Scientist: The target is a Flavobacterium protein containing a GreA/GreB transcription elongation factor C-terminal domain: MKYEKVVVDKKELEVLKTLFSTIHNGKDKTYRLSFDKLMEEIKKAMVLDSSKMPLDVIRLNSVVTIKTDFGGEKKFQIVIPSKSDLSQNKLSVMAPMGLALFGYAENDEVKWEFPSGLNTIRITKVEQPL

The starting binder is a nanobody: EVQLVESGGGLVQAGGSLRLFCAASGFTSDDYFISWLRQAPGKRREWVALIASTGVTKYADSVKDRFTISRDNAKNTVSLQMNSLKPEDTAIYFCARANIYAFTGSEDSYDYWGQGTQVTVSS

Backbone model:
């Protein structure tokens, strides 16, 4: 974990808090585990002004390339839920994968519980849109 | 459009075997898995097994070592081989599809469902 903590833009943290306040307790174990993990990481997060955010950290609107143990290389844009569109590879930050990746950096590894079991995700590229 | 159609259900004696099929059409992505779920009379629907587009499989503890999920890419079918059947396996069996990265574990995150096929195991 490059920065030893999840790194979060101060303004984006407020967006996340708003989204979290709308979270329905869905009783879904997989989702709850992902959500609880991010909530614990946010408590310890390095919170920065936007101008100080590293370019290699996953943020809202970041384009992320990942590689998984099951061999897939995948490219997503991390978006707010209202902009989610899986057919265009726009993944909600509130989806389980989005929750797992947010605030991590390029070259970090994240362990993630897929339906098929626990797998390691490697973050191979992080790109910030203009 | 993605469609899922189950078949192969029926009546079988306890200890017997049955093979279910899920015919899948209209798949346009490699980032999915197919689950079998079942609903016994008066019970909540429960997950049974899954197979991901990568070939990875997983089973509920209650069916592990008795059921085998497999995929025939040439026929675009997923099948569930059910051996050593017990009366408690009696249920309507459904196949359903979900995106690997967005699946929450809730039934709401399956984006396509079959209509179900009845399996009845007589004692």
């Amino acid at each position: 974990m490059k920065y030893e903590k999840v790194v979060v833009d101060k303004k984006e943290l407020e967006v996340l808090k708003t989204l979290f306040s709308t979270i329905h307790n869905g009783k879904d174990k997989t989702y709850r585990l992902s959500f609880d993990k991010l909530m614990e990481e946010i408590k310890k997060a390095m919170v920065l002004d936007s101008s100080k955010m590293p370019l290699d950290v996953i943020r809202l609107n970041s384009v992320v390339t990942i590689k998984t143990d099951f061999g897939g290389e995948k490219k997503f844009q991390i978006v707010i839920p209202s902009k989610s569109d899986l057919s265009q590879n726009k993944l909600s930050v509130m989806a389980p994968m989005g929750l797992a990746l947010f605030g991590y950096a390029e070259n970090d590894e994240v362990k993630w519980e897929f339906p098929s079991g626990l797998n390691t995700i490697r973050i191979t590229k992080v790109e910030q849109p203009l | 459009e993605v469609q899922l159609v189950e078949s192969g259900g029926g009546l079988v004696q306890a200890g017997g075997s049955l093979r279910l099929f899920c015919a899948a059409s209209g798949f346009t992505s490699d980032d999915y898995f197919i689950s079998w779920l079942r609903q016994a009379p008066g019970k909540r629907r429960e997950w049974v097994a899954l197979i991901a587009s990568t070939g990875v499989t997983k089973y509920a503890d209650s069916v592990k070592d008795r059921f085998t999920i497999s995929r025939d890419n040439a026929k675009n079918t997923v099948s569930l081989q059910m051996n050593s059947l017990k009366p408690e396996d009696t249920a309507i069996y459904f196949c359903a599809r979900a995106n690997i990265y967005a699946f929450t574990g809730s039934e709401d995150s399956y984006d396509y469902w079959g209509q179900g096929t009845q399996v009845t195991v007589s004692s």

Where do they meet?

Colleague: Every structure and outcome here is predicted, and none rests on binding measurements. Numbering runs sequentially along each chain. The binder's CDR3 sets I100 and Y101 against a hydrophobic patch of target F70, F76, M97 and F114. Binder F33 lies on target P115, while binder D31 and K58 form salt bridges with target K74 and E113, respectively.

Scientist: Suppose the first round introduces V56L. What happens to binding?

Colleague: Predicted binding stays put. This CDR2 side chain moves from target S116 to F70, apparently an even trade, so we keep the starting design.

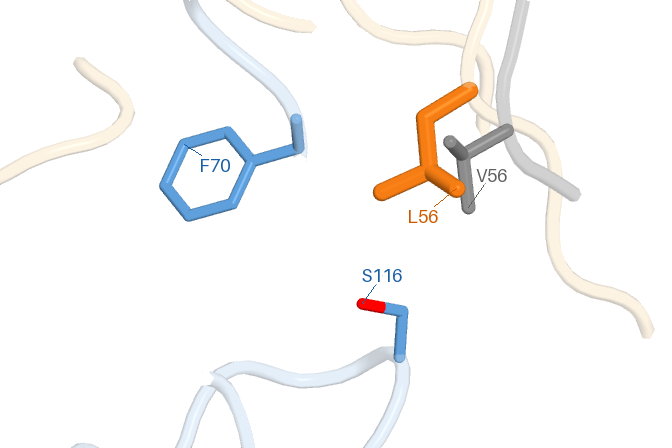
V56L beside target F70 and S116, with the old side chain gray, the new one orange and target residues blue. The close-ups each come from a single predicted structure, whose polar contacts are dashed; the text counts only contacts that most of the models share.

Scientist: If we make K58R/I100L, do we lose affinity?

Colleague: No, predicted affinity is kept, and the current lead stands. Arginine gives up the salt bridge to target E113 and rests on S116, while leucine holds target F70 and swaps F114 for P115.

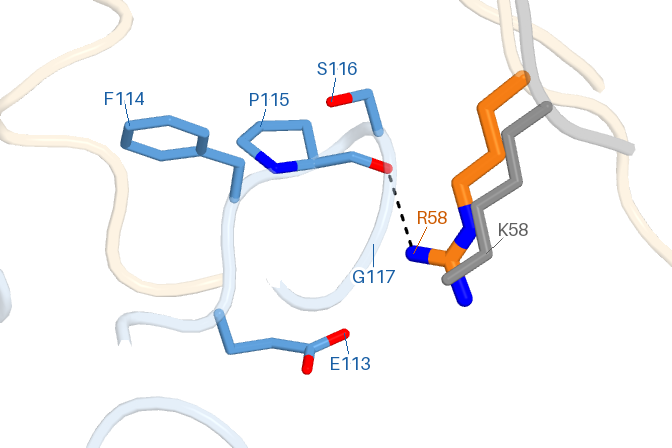
K58R beside target E113, P115 and S116.

Scientist: With V56K, is binding tightened or loosened?

Colleague: Tightened, by the look of the prediction, so this becomes the current lead. Valine lay against target S116 and lysine only grazes it, so the contacts don't explain the gain.

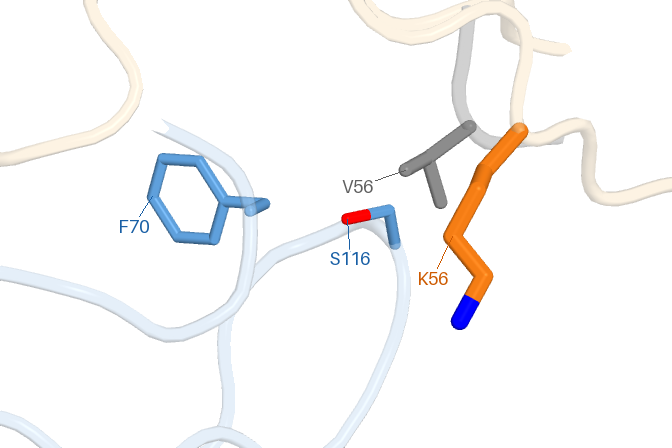
V56K with target F70 and S116.

Scientist: Tell me whether I100F binds better or worse than the current lead.

Colleague: Neither; modelled binding looks about equal, so isoleucine stays. The larger ring leaves target F70, keeps F114 and reaches T68, K74 and M97. The nanobody shifts, gaining and losing contacts elsewhere, which may cancel out.

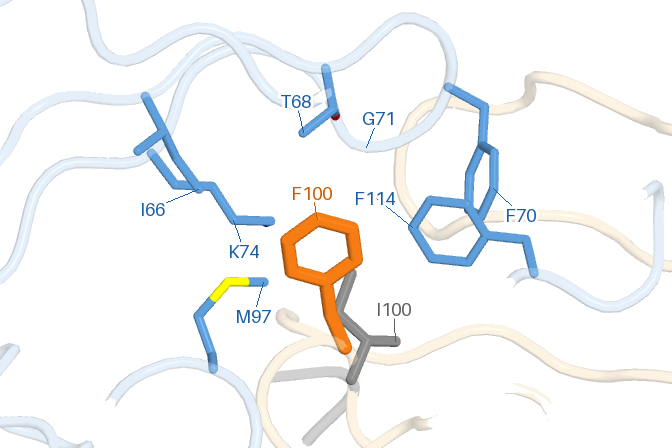
I100F among target T68, F70, K74, M97 and F114.

Scientist: Explain briefly how T104Y/G105L changes binding.

Colleague: It erodes predicted binding severely. In CDR3, T104 sat on target Y31 and P96, and G105 had no stable partner. Now the nanobody cannot be placed reliably. Added bulk or lost glycine flexibility could be responsible.

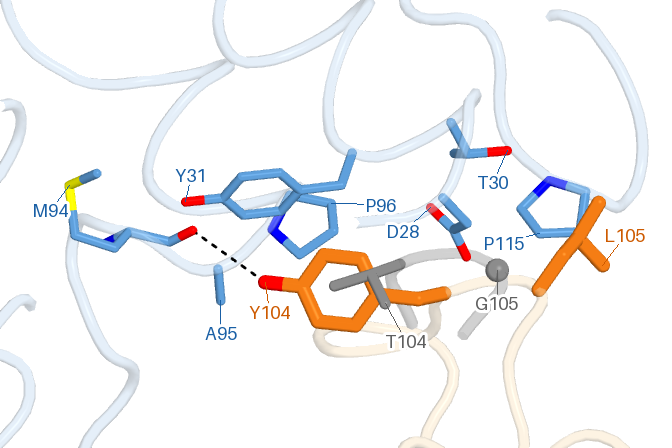
T104Y/G105L near target T30, Y31 and P96.

Scientist: Say we introduce A102Y. What happens to binding?

Colleague: Predicted binding increases, and the substitution joins V56K in the current lead. This CDR3 alanine only skimmed the target, whereas tyrosine lies against target A95 and P96, plausibly filling spare room. The pose shifts too: binder framework residue W47 meets target P115 and S116, and binder D30 pairs with target K74.

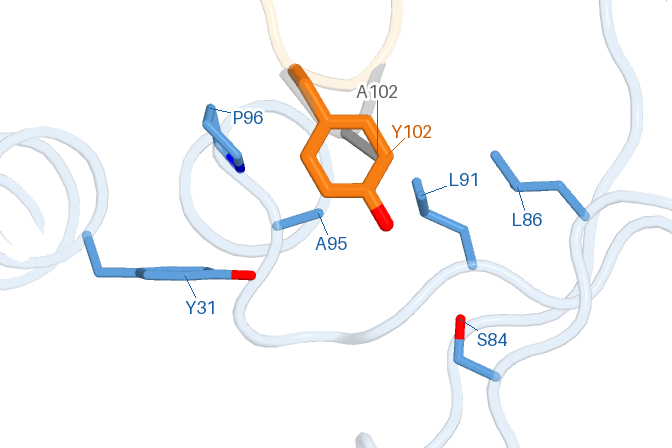
A102Y near target L86, L91, A95 and P96.

Scientist: If we make I100F on this background, do we lose affinity?

Colleague: No, computed affinity is kept, though the substitution isn't adopted. Isoleucine touched target F70 and K74; the ring leaves F70 and adds T68, G71, M97 and F114. Binder D30 loses its salt bridge, perhaps offsetting the broader packing.

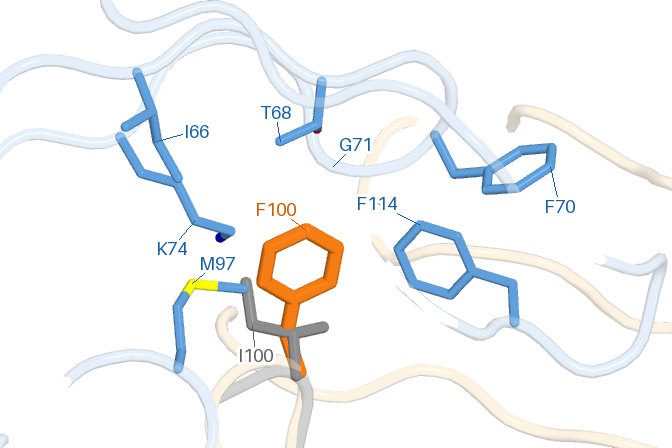
I100F among target T68, G71, K74, M97 and F114.

Scientist: Does L50T/G105V tighten or loosen binding?

Colleague: It loosens it, going by the prediction. L50 in CDR2 covered target F114 and P115, which the smaller, more polar threonine no longer holds. Valine at binder position 105 settles on target E113. Lost hydrophobic packing is plausible, but either substitution could be responsible.

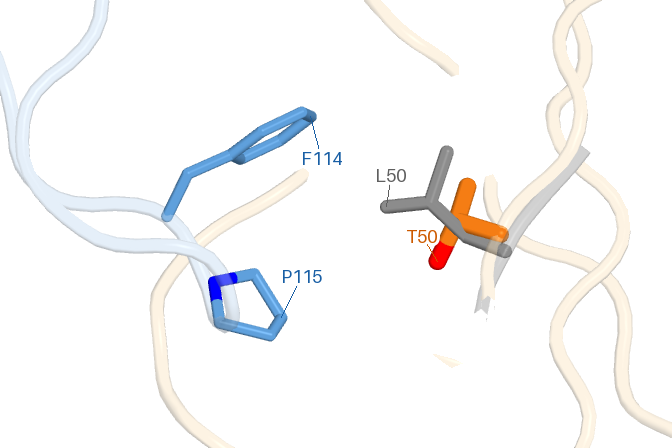
L50T beside target F114 and P115.

Scientist: Is A52F better or worse than the current lead?

Colleague: Neither; predicted binding is about equal, so alanine stays. This CDR2 position already touches target F70, and the ring adds F114 without evident benefit.

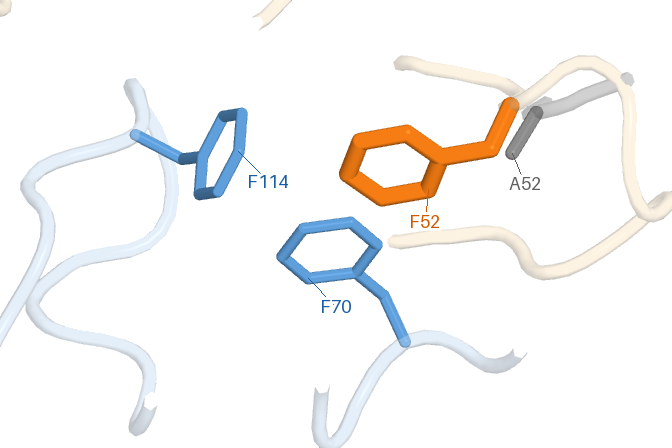
A52F with target F70 and F114.

Scientist: How does K56R/Y102T change binding?

Colleague: It erodes modelled binding. Binder position 56 trades packing on target F70 for a hydrogen bond to the target L118 backbone. Threonine touches target L86 and A95 but misses P96, and binder W47 disengages as the pose shifts. Losing the ring may matter, though this round doesn't isolate it.

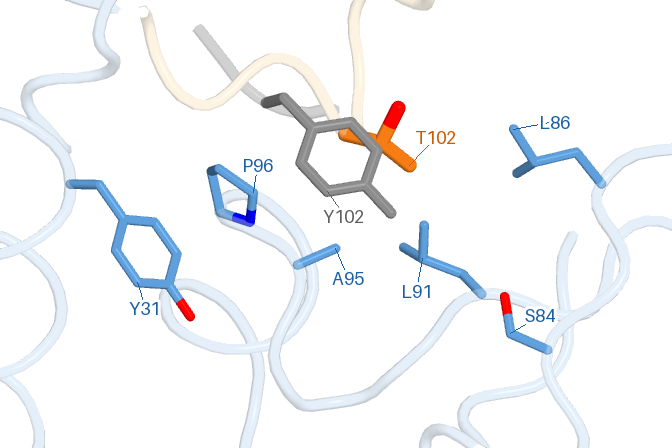
Y102T near target L86, A95 and P96.

Scientist: What happens to binding if we introduce D111N?

Colleague: Predicted binding decreases. Neither residue at this CDR3 position holds the target steadily, yet binder D30 loses its salt bridge and binder Y101 loses target F76 and L86. Removing the charge may affect the loop indirectly.

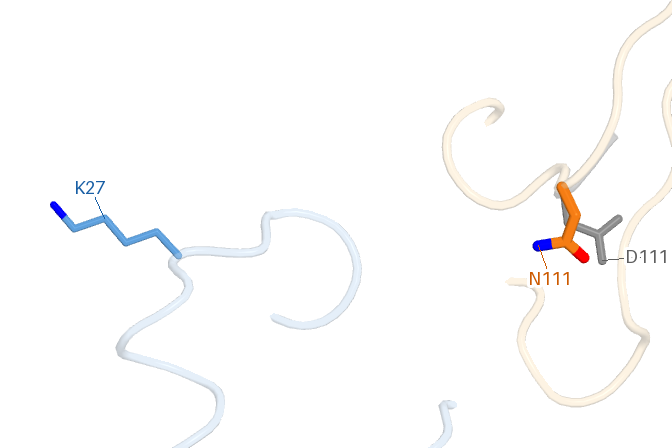
D111N with target K27.

Scientist: If we make Y101F, do we lose affinity?

Colleague: Yes, predicted affinity falls sharply. Tyrosine nestled among target F76, L86, L91 and M97, with a backbone-to-backbone hydrogen bond to M97. Phenylalanine instead meets target I66 and K74 in a shifted pose. The hydroxyl may help seat the ring in this background, though no direct bond shows that.

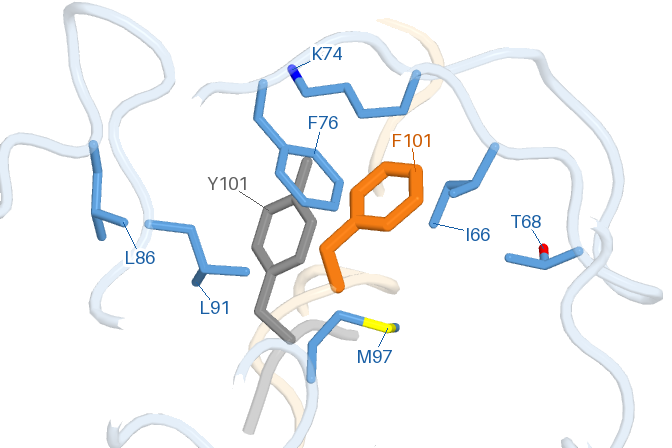
Y101F among target I66, K74, F76 and M97.

Scientist: With I100E, is binding tightened or loosened?

Colleague: Greatly loosened, by the look of the prediction. Glutamate keeps target F70, leaves K74 for P115 and hydrogen-bonds to S116 as the nanobody shifts. Those bonds probably don't repay the cost of placing a charge against a hydrophobic patch.

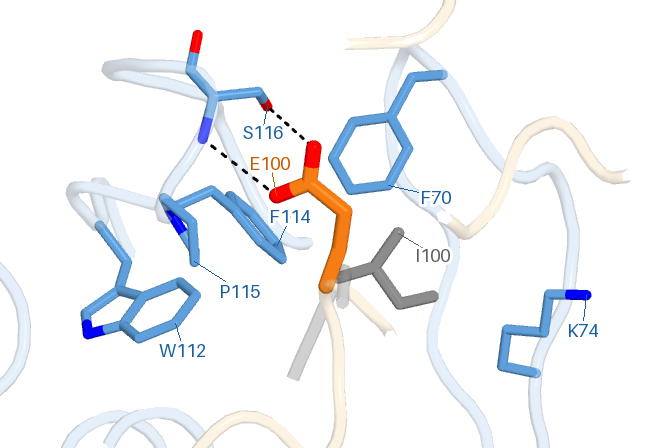
I100E near target F70, K74, P115 and S116.

Scientist: Tell me whether D30Y leaves binding better or worse.

Colleague: Far worse, as modelled. This CDR1 aspartate paired with target K74, while tyrosine finds no lasting partner. The pose shifts, and binder W47 and A52 lose their packing. I100F lost the same salt bridge without harm, so the rearrangement may matter more.

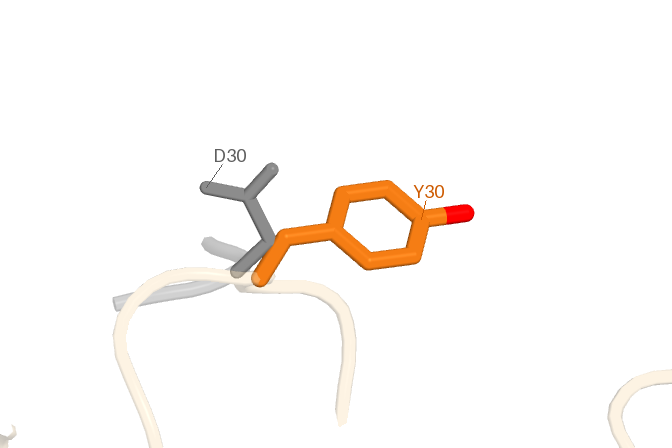
D30Y with the old binder laid onto the new pose and no target residue close enough to draw.

Scientist: Explain briefly how L50V/K56V changes binding.

Colleague: It boosts predicted binding, making this the current lead. Binder V50 keeps target P115 and swaps F114 for F70. Position 56, back to its original valine, stays on target F70, and binder I100 gains a backbone hydrogen bond to target W112. Compact hydrophobic side chains may suit the F70 ring, but neither substitution earns the credit alone.

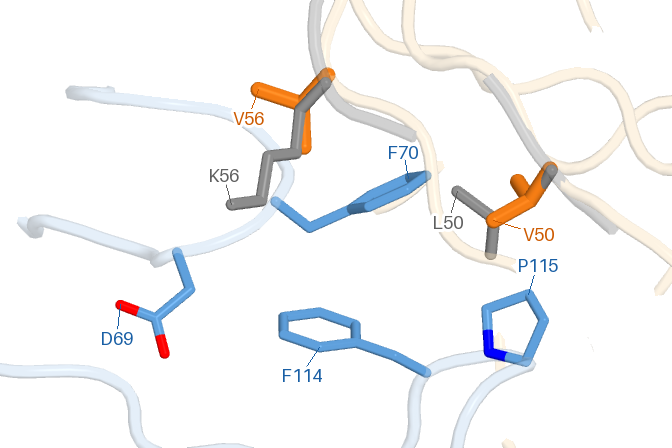
L50V/K56V near target F70, F114 and P115.

Scientist: Suppose we introduce T104Q. What happens?

Colleague: Computed binding stays put, so threonine remains. Glutamine keeps the packing on target T30 and P96 and adds a hydrogen bond to the T30 backbone, which may merely replace one with water.

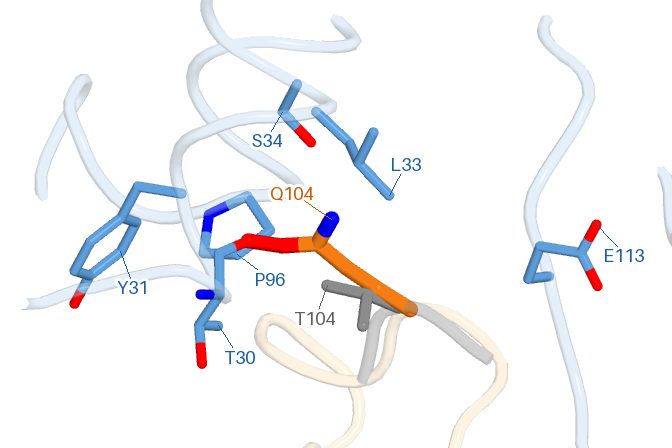
T104Q beside target T30, Y31 and P96.

Scientist: If we make K58R/Y101F, do we lose affinity?

Colleague: No, predicted affinity is kept, and the current lead stands. Arginine rests on target S116, as lysine did. Phenylalanine now retains tyrosine's packing and its backbone bond to target M97, adding K74. So the hydroxyl seems dispensable when the ring stays seated, whether K58R or the changed background allows that.

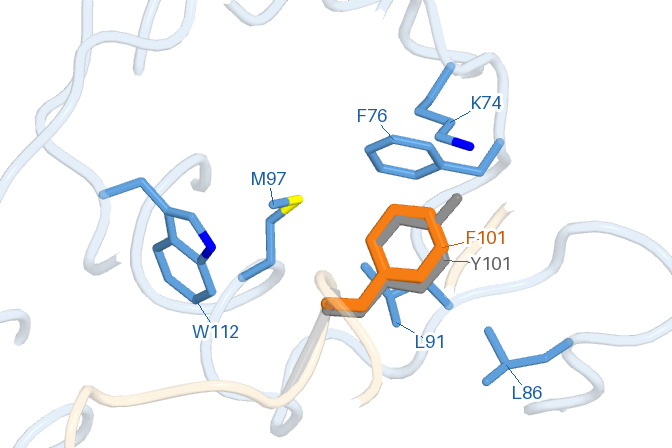
Y101F among target K74, F76, L86, L91 and M97.

Scientist: Which design comes out best overall?

Colleague: The one carrying L50V/A102Y relative to the start: EVQLVESGGGLVQAGGSLRLFCAASGFTSDDYFISWLRQAPGKRREWVAVIASTGVTKYADSVKDRFTISRDNAKNTVSLQMNSLKPEDTAIYFCARANIYYFTGSEDSYDYWGQGTQVTVSS

It is predicted to bind far better than the starting nanobody, with moderate confidence in the modelled interface.

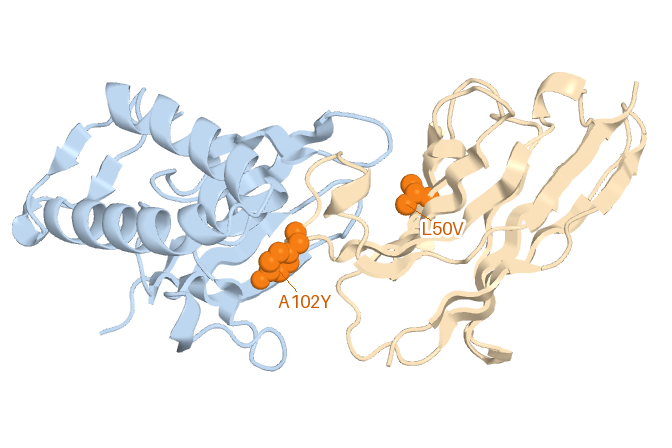
The whole final complex, with the target pale blue, the binder pale orange and side chains that differ from the start as orange spheres.

Scientist: So what does this target want from a binder?

Colleague: The predictions favor a largely hydrophobic, aromatic CDR3. Binder position 100 suits a nonpolar side chain. Position 101 wants a ring among target F76, L86, L91 and M97, with tyrosine the safer choice. Binder Y102 covers target A95 and P96, and binder F103 lies along target E113 to P115.

Around them, the target loops bearing F70 and P115 rest on binder F33, W47, V50, A52 and V56, though position 56 also accepts lysine. An aspartate in CDR1, D31 in the final design, pairs with target K74.

The predictions disfavor glutamate at binder position 100, tyrosine at 30, asparagine at 111, and the pairs T104Y/G105L, L50T/G105V and K56R/Y102T. Extra contacts alone often bring no predicted gain, and a substitution's effect can depend on the rest of the binder.